The target is a protein-L-isoaspartate carboxylmethyltransferase from Microbacteriaceae, or possibly one domain of it.

Target sequence: MPFRSQDTLQEWLDEFHDLGYPVTGTLRVLPQDGEDGSNTGLVAVSLRNASTVTYIQPESHGSHRWVVTLEPRENAVILDAAGLHGLASELSIASVLCAFLQGKSQSVSD

Starting nanobody sequence: QVQLVESGGGLVQPGRSLRLSCAASGYTLSDYWNAWYRQAPGKQRELVASIFDEDNIDYADSVKGRFTISRDNGKNTVYLQMNSLKPEDTAVYYCNVRPPNYWGQGTQVTVSS

Predicted complex (target, then binder):
Amino acid sequence: MPFRSQDTLQEWLDEFHDLGYPVTGTLRVLPQDGEDGSNTGLVAVSLRNASTVTYIQPESHGSHRWVVTLEPRENAVILDAAGLHGLASELSIASVLCAFLQGKSQSVSD
Amino acid sequence: QVQLVESGGGLVQPGRSLRLSCAASGYTLSDYWNAWYRQAPGKQRELVASIFDEDNIDYADSVKGRFTISRDNGKNTVYLQMNSLKPEDTAVYYCNVRPPNYWGQGTQVTVSS
């Protein structure tokens, strides 16, 4: 069973930080209420080059497949070349983090 | 369960100020993206301001320099300071928290001579 408790996610995020990737924004465990009030969470990704709400979690409860959600925006994102390069770097890190969390999640199941 | 309660709306003259408040229960606002949206009669709801932290704040172009979003973590409350109000700012203002998406009931702001 993939484990998503806030404490477990925080441990995995701390391990990720130790890998030394050049994280420029904020990575934060967000508490989420479970179906029965269980302590669950997801990982928020604060992008410096876009205000898009972005977070990482299993695709569905109990799933071993982890996904990154970028929520719909109302306003366009307008960036110069440097801003666009910065956003690409942030998204690359989000992809690596998503894969890392998926690997951690799979390693705690049988 | 999450409840979001907006307050601070009202009728004001152009050029004046209002401060909207959104108090939350069942949720720690400072962990999440918070936003203010508004909807004028006959128009689509639009984003006014959003905040995740001090490094991730966004404003609609129409309110930049006039409106400020902020939070008081001790009161679990998000604010919208609205200065130099214009008739075009007349709308119902909604507090929003995500993820997941939670909405308040809205508070009316009317800017009229």
């Amino acid at each position: 069973m993939p484990f998503r408790s806030q404490d477990t996610l925080q441990e995995w995020l701390d391990e990720f930080h130790d890998l030394g990737y050049p994280v420029t924004g904020t990575l934060r465990v967000l508490p989420q209420d479970g179906e029965d009030g269980s302590n669950t969470g997801l990982v928020a990704v604060s992008l410096r080059n876009a205000s898009t709400v972005t977070y990482i979690q299993p695709e569905s409860h109990g799933s071993h497949r982890w996904v990154v959600t970028l929520e719909p925006r109302e306003n366009a994102v307008i960036l110069d070349a440097a801003g666009l390069h910065g956003l690409a770097s942030e998204l690359s890190i989000a992809s690596v983090l998503c894969a890392f969390l998926q690997g951690k999640s799979q390693s705690v199941s049988d | 369960q999450v409840q979001l309660v907006e307050s601070g709306g009202g009728l004001v003259q152009p050029g004046r100020s209002l401060r909207l408040s959104c108090a939350a229960s069942g949720y720690t606002l400072s962990d999440y993206w918070n936003a203010w949206y508004r909807q004028a009669p006959g128009k689509q709801r639009e984003l006014v301001a959003s905040i995740f932290d001090e490094d991730n704040i966004d404003y609609a172009d129409s309110v930049k320099g006039r409106f400020t979003i902020s939070r008081d973590n001790g009161k679990n409350t998000v604010y919208l300071q609205m200065n130099s109000l214009k008739p075009e700012d007349t709308a119902v203002y909604y507090c929003n928290v995500r993820p997941p998406n939670y909405w308040g009931q809205g508070t009316q702001v009317t800017v009229s001579s």

The site spans several strands and their adjoining loops. The target's Leu30, Leu42, Ala44, Val53 and Tyr55 offer nonpolar surface, alongside the polar Thr26, Ser46 and Ser51 and the charged Arg28, Arg48, Glu71 and Glu74. Numbering is sequential along each chain and follows no antibody scheme.

However plausible they seem, all structures and binding effects here are computed rather than measured. Each trial modifies the reference, the best design so far, which is initially the starting nanobody.

## Trial 1: Positions 32, 54 and 101

If the binder acquires Y32F/E54P/N101D, the complex is predicted to be about as stable as before, and the reference stands. In CDR1, Tyr32 lies against target Leu30 and Pro31 and hydrogen-bonds to the Pro31 backbone. Phenylalanine only grazes Pro31, which suggests that the bond is dispensable. Binder positions 54 and 101 make no lasting contact in either form.

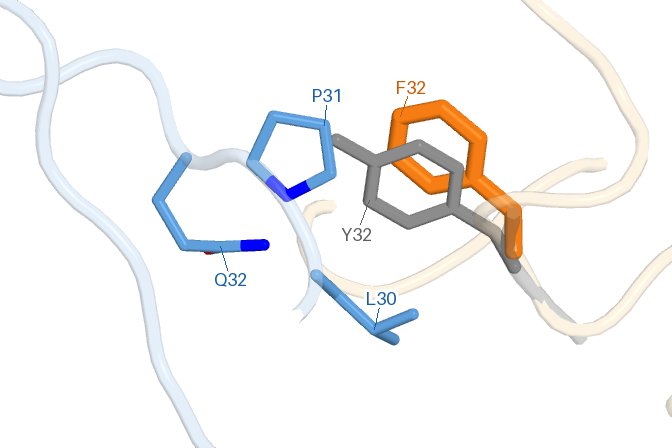
Y32F, with the old side chain in gray, the new in orange, and target Leu30, Pro31 and Gln32 in blue. In every panel, a dashed line is a polar contact in that particular model; some don't hold up in repeat predictions, and the text doesn't count them.

## Trial 2: Positions 31, 32 and 99

D31S/Y32R/P99W leaves a far weaker predicted binder. In the reference, Asp31 makes a backbone hydrogen bond to target Arg28, and Pro99 in CDR3 rests on target Leu30, Leu42 and Tyr55. The variant cannot be placed reliably, so its contacts offer no explanation.

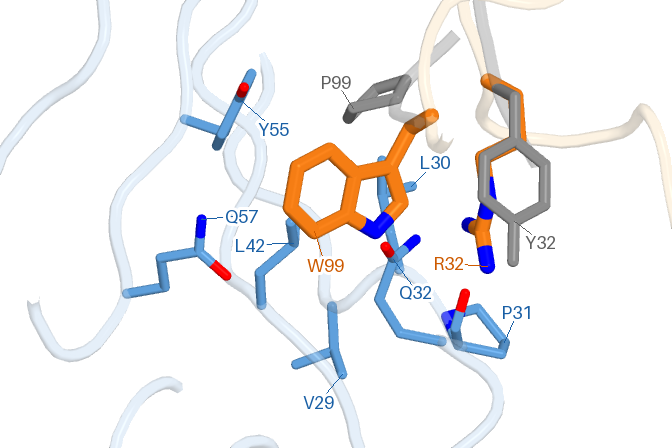
P99W and Y32R, laid onto the reference pose, near target Leu30, Pro31, Leu42 and Tyr55.

## Trial 3: Positions 32, 58 and 99

Next to the reference, the Y32D/D58S/P99V variant is predicted to bind far worse. It replaces the same tyrosine and proline, along with Asp58 in CDR2, which hydrogen-bonds to target Ser51. Lost ring packing may contribute, but the new arrangement is uncertain.

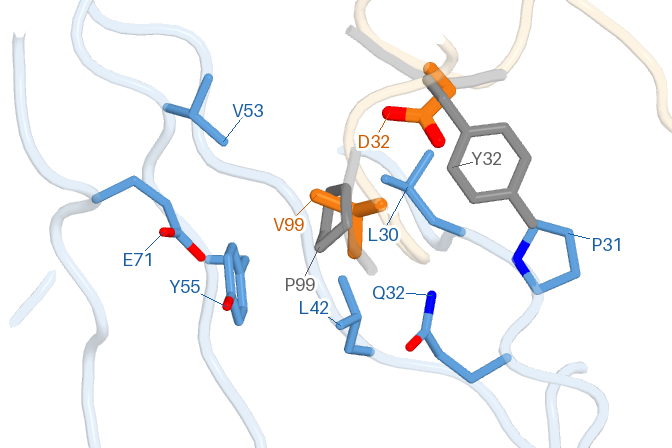
P99V and Y32D near target Leu30, Pro31, Leu42 and Tyr55.

## Trial 4: Positions 56 and 98

For N56S/R98N, binding is expected to hold roughly level, leaving the reference unchanged. Ser56 keeps the hydrogen bond to target Ser46 but loses that to the target's Leu47 backbone. Arg98 packs against target Val53 and forms a salt bridge with Glu71, whereas asparagine scarcely reaches either. That charge pair therefore appears inessential.

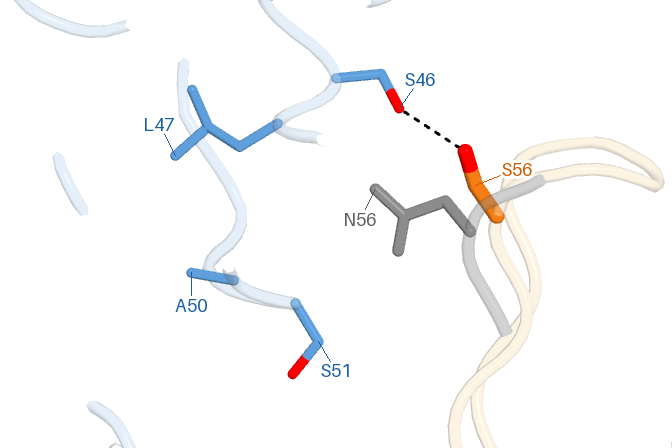
N56S beside target Ser46 and Leu47.

## Trial 5: Positions 31 and 58

For D31N/D58K, the computed verdict is a gain, and this variant becomes the reference. Asn31 retains the backbone hydrogen bond to target Arg28. Lys58 trades aspartate's bond to target Ser51 for one to the target's Leu47 backbone, and lies along Ala50 and Ser51. Lysine plausibly suits this loop by combining a long aliphatic stem with a donor for a carbonyl. Both substitutions also remove negative charge, however, and neither is isolated.

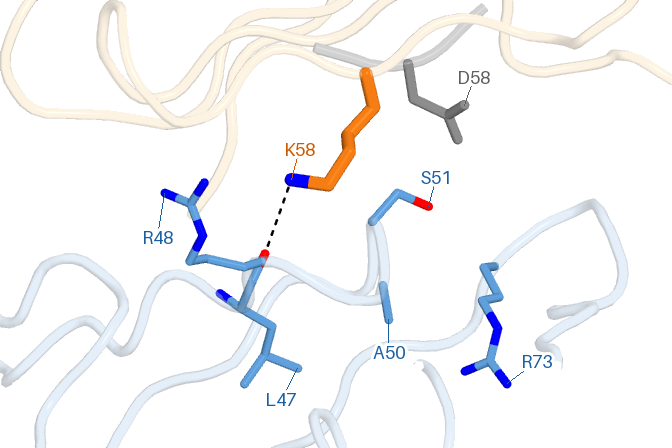
D58K beside target Leu47, Ala50 and Ser51.

## Trial 6: Positions 27, 52 and 56

Y27Q/F52L/N56R greatly weakens predicted binding. In the reference, Tyr27 only brushes target Gln32, but Phe52 covers target Thr26, Arg28, Leu30, Ala44 and Ser46, and Asn56 hydrogen-bonds to target Thr26 and Ser46. Arginine may be too large for that polar niche, although no dependable structure emerges to show this.

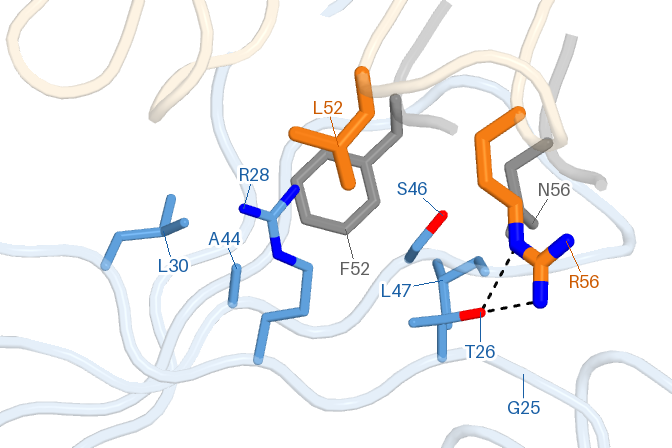
N56R and F52L near target Thr26, Arg28, Leu30 and Ser46.

## Trial 7: Positions 30, 32 and 98

With S30T/Y32K/R98S, the complex is predicted to be less stable. Binder position 30 loses its marginal contact with target Arg28. Lys32 touches target Pro31 without tyrosine's hydrogen bond, and Ser98 replaces the salt bridge to target Glu71 with a hydrogen bond. Bonds to target Thr26, Arg28 and Gln32 also disappear elsewhere, so the cost may be distributed.

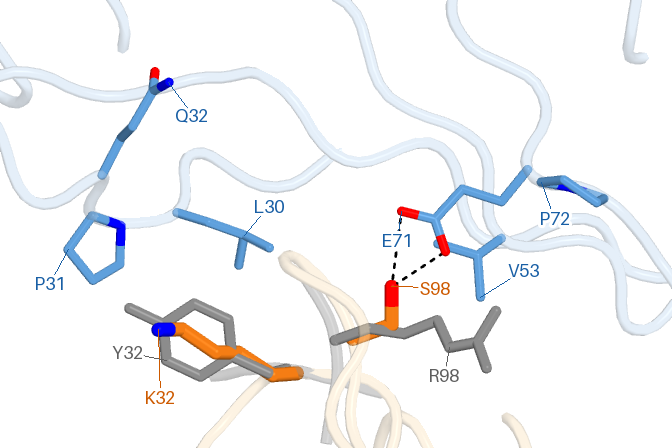
R98S and Y32K near target Pro31, Val53 and Glu71.

## Trial 8: Positions 53 and 55

D53W/D55E leaves the nanobody a weaker binder in the prediction. Its Asp53 hydrogen-bonds to target Thr26 and pairs with Arg28, whereas tryptophan merely leans on that arginine. Binder position 55, previously just within reach of target Arg48, now forms its own salt bridge to Arg28, apparently without compensating.

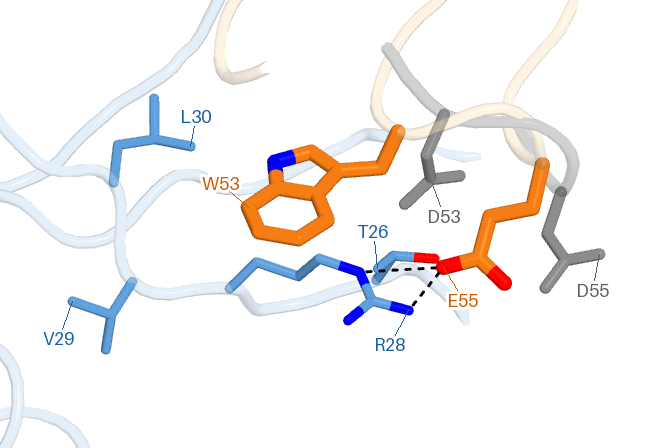
D53W and D55E near target Thr26 and Arg28, with the old binder laid onto the new pose.

## Trial 9: Positions 32, 52 and 98

Compared with the reference, Y32A/F52L/R98N is predicted to bind better, and it becomes the new reference. Ala32 gives up most of tyrosine's contacts. Leu52 covers less than phenylalanine but keeps target Leu30 and gains a backbone hydrogen bond to Arg28. Asn98 rests against target Val53 and Glu71 without a salt bridge.

Elsewhere, binder Ser30 and Arg45 gain backbone hydrogen bonds to target Arg28 and Asn75, respectively, although binder Arg71 approaches the like-charged Arg28. Smaller side chains may let the binder settle differently. Since F52L and R98N appeared earlier in variants that brought no gain, context probably matters.

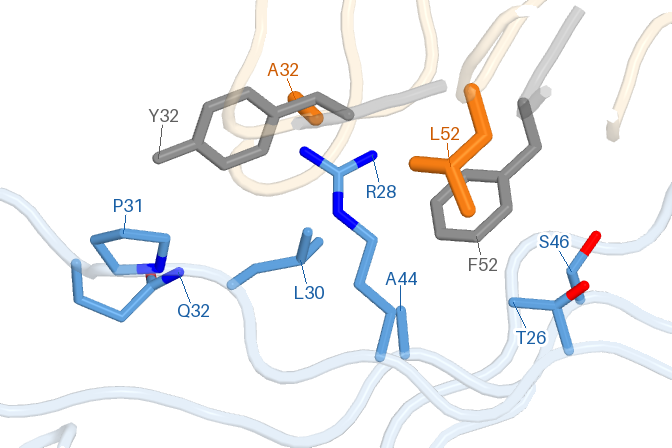
F52L and Y32A near target Arg28, Leu30 and Pro31.

## Trial 10: Positions 26 and 99

For G26S/P99I, binding is expected to fall sharply. Binder position 26 stays out of steady contact. Pro99 now packs against target Tyr55, and isoleucine adds Leu42 and Val53, yet backbone hydrogen bonds to target Arg28 and Asn75 are lost. Proline's constraint on loop shape may matter more than extra nonpolar contact.

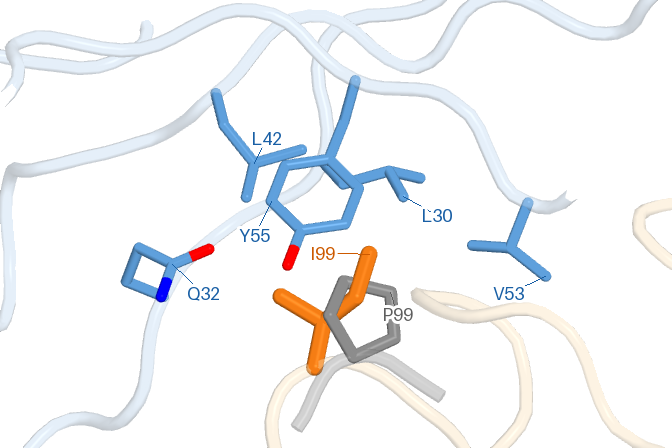
P99I beside target Leu42, Val53 and Tyr55.

## Trial 11: Positions 53 and 99

For D53P/P99L, the computed verdict is a large loss. The binder gives up both the aspartate paired with target Arg28 and the proline on target Tyr55. Either could matter, and the variant has no credible placement to distinguish them.

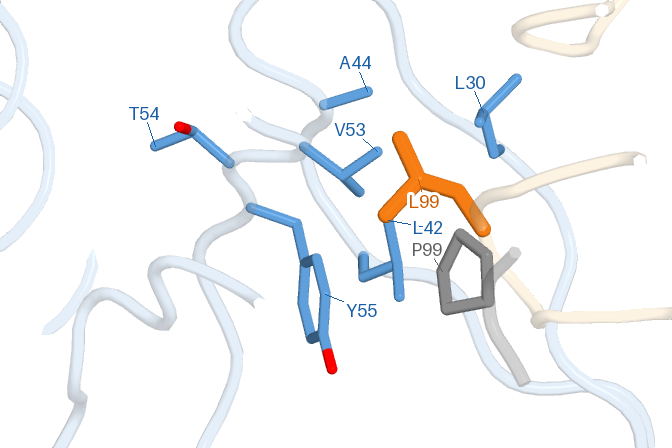
P99L near target Leu42, Val53 and Tyr55.

## Trial 12: Positions 28, 30 and 99

T28I/S30G/P99A greatly weakens modelled binding. Binder position 28 remains without steady contact, and Gly30 preserves the backbone bond to target Arg28. Ala99 still meets target Tyr55 and adds a backbone bond to Gln32, but the framework's bonds to target Asn75 vanish. The local contacts explain little; greater loop flexibility is one possible cause.

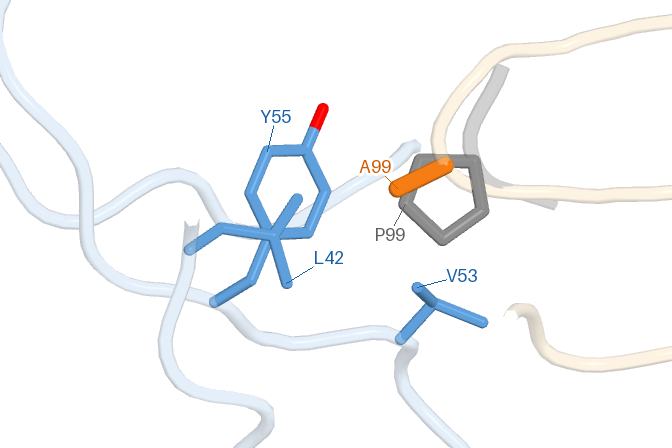
P99A beside target Leu42, Val53 and Tyr55.

## Trial 13: Positions 58, 98 and 99

If the binder acquires K58D/N98V/P99W, the complex is predicted to be far less stable. The substitutions reverse the charge facing target Ala50 and Ser51 and alter both CDR3 residues lying on target Val53, Glu71 and Tyr55. The resulting geometry is too uncertain to assign a cause.

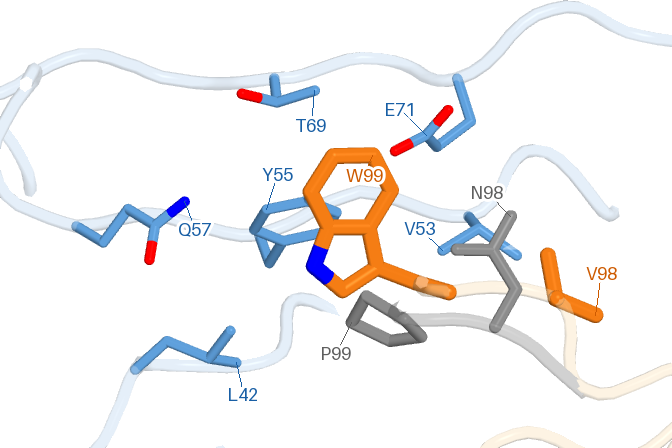
P99W and N98V, laid onto the reference pose, near target Val53, Tyr55 and Glu71.

## Trial 14: Positions 52, 53 and 98

L52M/D53W/N98K yields a much weaker predicted binder. Met52 contacts target Leu30 and Ala44 but lacks leucine's backbone bond to Arg28. Trp53 exchanges a salt bridge for packing against target Thr26 and Arg28. Lys98 keeps asparagine's contacts and adds a bond to the target's Pro72 backbone. Disrupted polar contacts around Arg28 may dominate, even though binder Asp55 now pairs with it.

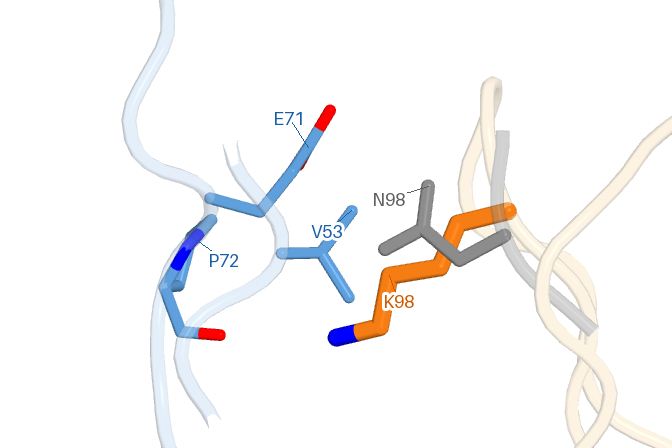
N98K beside target Val53, Glu71 and Pro72.

## Trial 15: Positions 53, 56 and 99

Against the reference, D53Q/N56L/P99L is predicted to bind far worse. It removes the charge that pairs with target Arg28, the amide that bonds to Thr26 and Ser46, and the proline on Tyr55. No trustworthy structure shows what replaces these interactions.

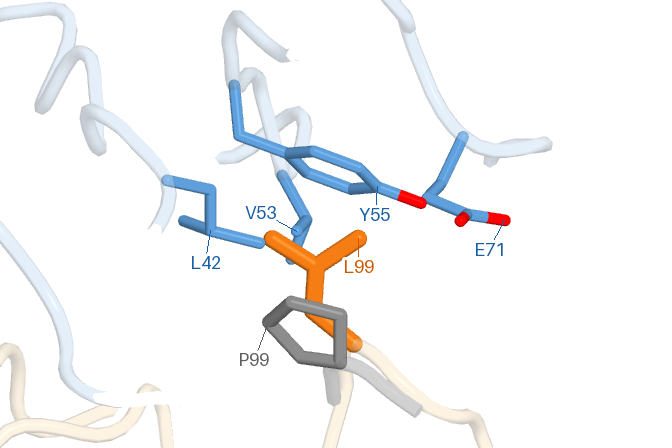
P99L, laid onto the reference pose, near target Leu42, Val53 and Tyr55.

## Trial 16: Positions 31, 58 and 98

For N31W/K58M/N98K, binding is expected to fall. Trp31 extends asparagine's contact with target Pro31 to Asp33, and Lys98 again reaches the target's Pro72 backbone. Met58 preserves packing against target Ala50 and Ser51 but cannot donate lysine's hydrogen bond to the target's Leu47 backbone, suggesting that the amino group contributes.

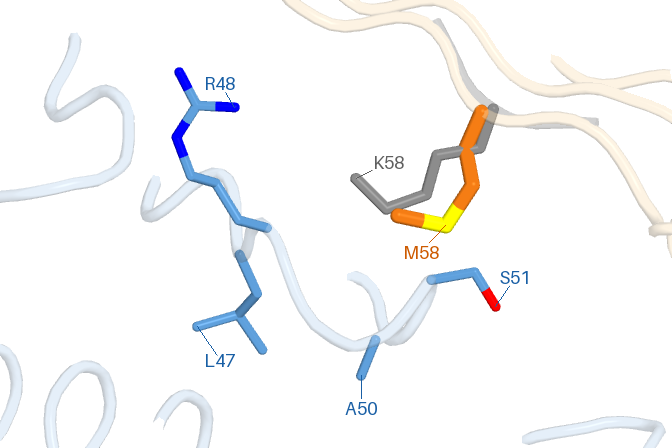
K58M beside target Leu47, Ala50 and Ser51.

## Trial 17: Positions 33 and 58

For W33Q/K58S, the predicted verdict is a heavy loss. The binder's Trp33 spreads across target Ala44, Val45, Ser46 and Val53, a largely nonpolar patch that glutamine would probably cover poorly. Serine likewise lacks lysine's reach. Both explanations remain tentative because the variant finds no well-defined position.

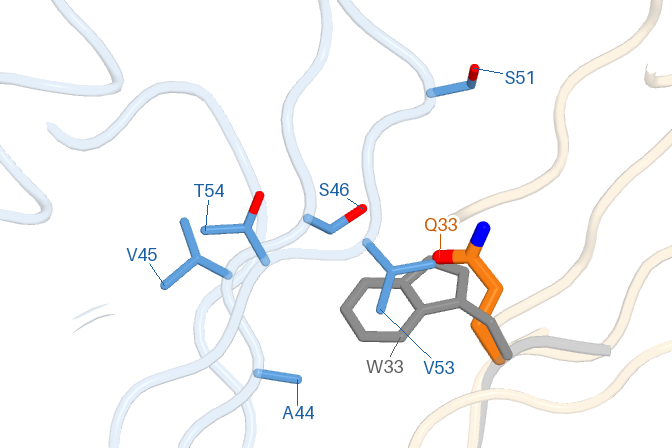
W33Q near target Ala44, Val45, Ser46 and Val53.

## Trial 18: Positions 31 and 58

N31D/K58E weakens predicted binding. Asp31 touches target Pro31 as asparagine does. Glu58 hydrogen-bonds to target Ser51 but loses lysine's contacts with target Leu47 and Ala50. Returning acids to both positions roughly reverses trial 5, consistent with a preference against negative charge at one or both.

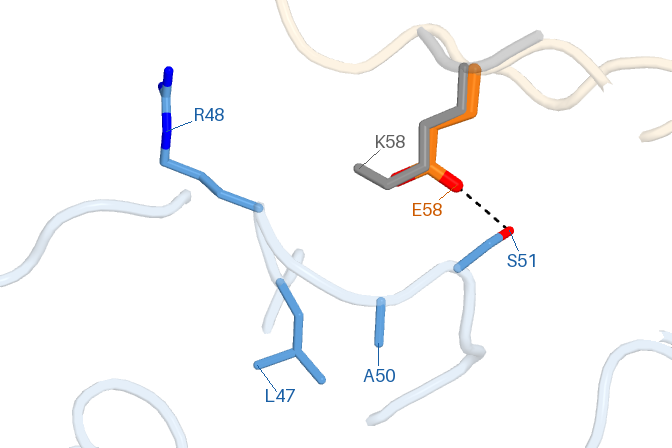
K58E beside target Leu47, Ala50 and Ser51.

## Trial 19: Positions 32, 52 and 98

With A32F/L52F/N98R, the complex is predicted to be much less stable. Phe32 gains packing against target Leu30 and Pro31, while Phe52 spreads over the strands but lacks the backbone bond to target Arg28. Arg98 bonds to the target's Pro72 backbone without pairing with Glu71, and binder Arg45 loses its bond to target Asn75. This near reversal of trial 9 supports the smaller side chains as a set.

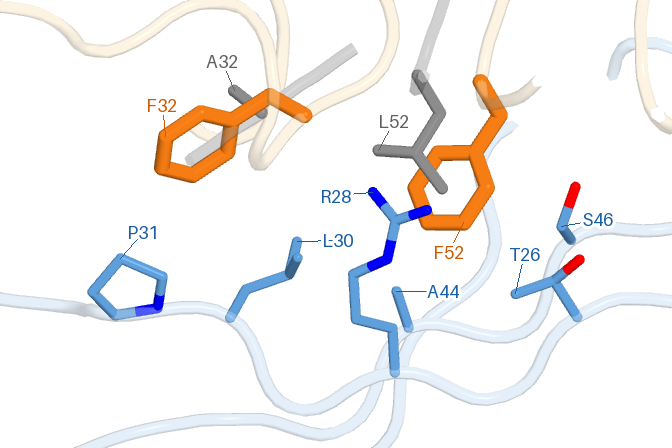
L52F and A32F near target Arg28, Leu30, Pro31 and Ala44.

## The resulting design

The best design is that of trial 9, which carries D31N/Y32A/F52L/D58K/R98N. It is predicted to bind far better than the starting nanobody, with moderate confidence in the modelled interface.

Final sequence: QVQLVESGGGLVQPGRSLRLSCAASGYTLSNAWNAWYRQAPGKQRELVASILDEDNIKYADSVKGRFTISRDNGKNTVYLQMNSLKPEDTAVYYCNVNPPNYWGQGTQVTVSS

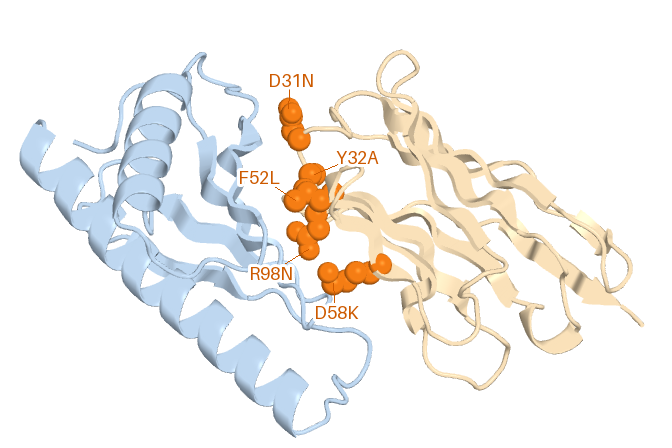
The final complex, with the target in pale blue, the binder in pale orange, and side chains that differ from the start as orange spheres.

Because substitutions always come in groups, preferences at single positions are inferences. The predictions favor a binder with a broad aromatic, Trp33, on the target's strands and a rigid Pro99 against target Tyr55. In CDR2, they favor an acidic Asp53 for target Arg28, a small polar residue such as Asn56 for target Ser46, and Lys58 reaching the target's Leu47 backbone. They also favor a neutral Asn31 and the compact combination of Ala32, Leu52 and Asn98, which accompanies backbone hydrogen bonds to target Arg28 and Asn75.

The predictions disfavor variants that replace the binder's Pro99, Trp33 or Asp53, put acids at its positions 31 and 58, or restore bulk at 32, 52 and 98 together. On this surface, added side-chain packing seems a poor exchange for backbone hydrogen bonds.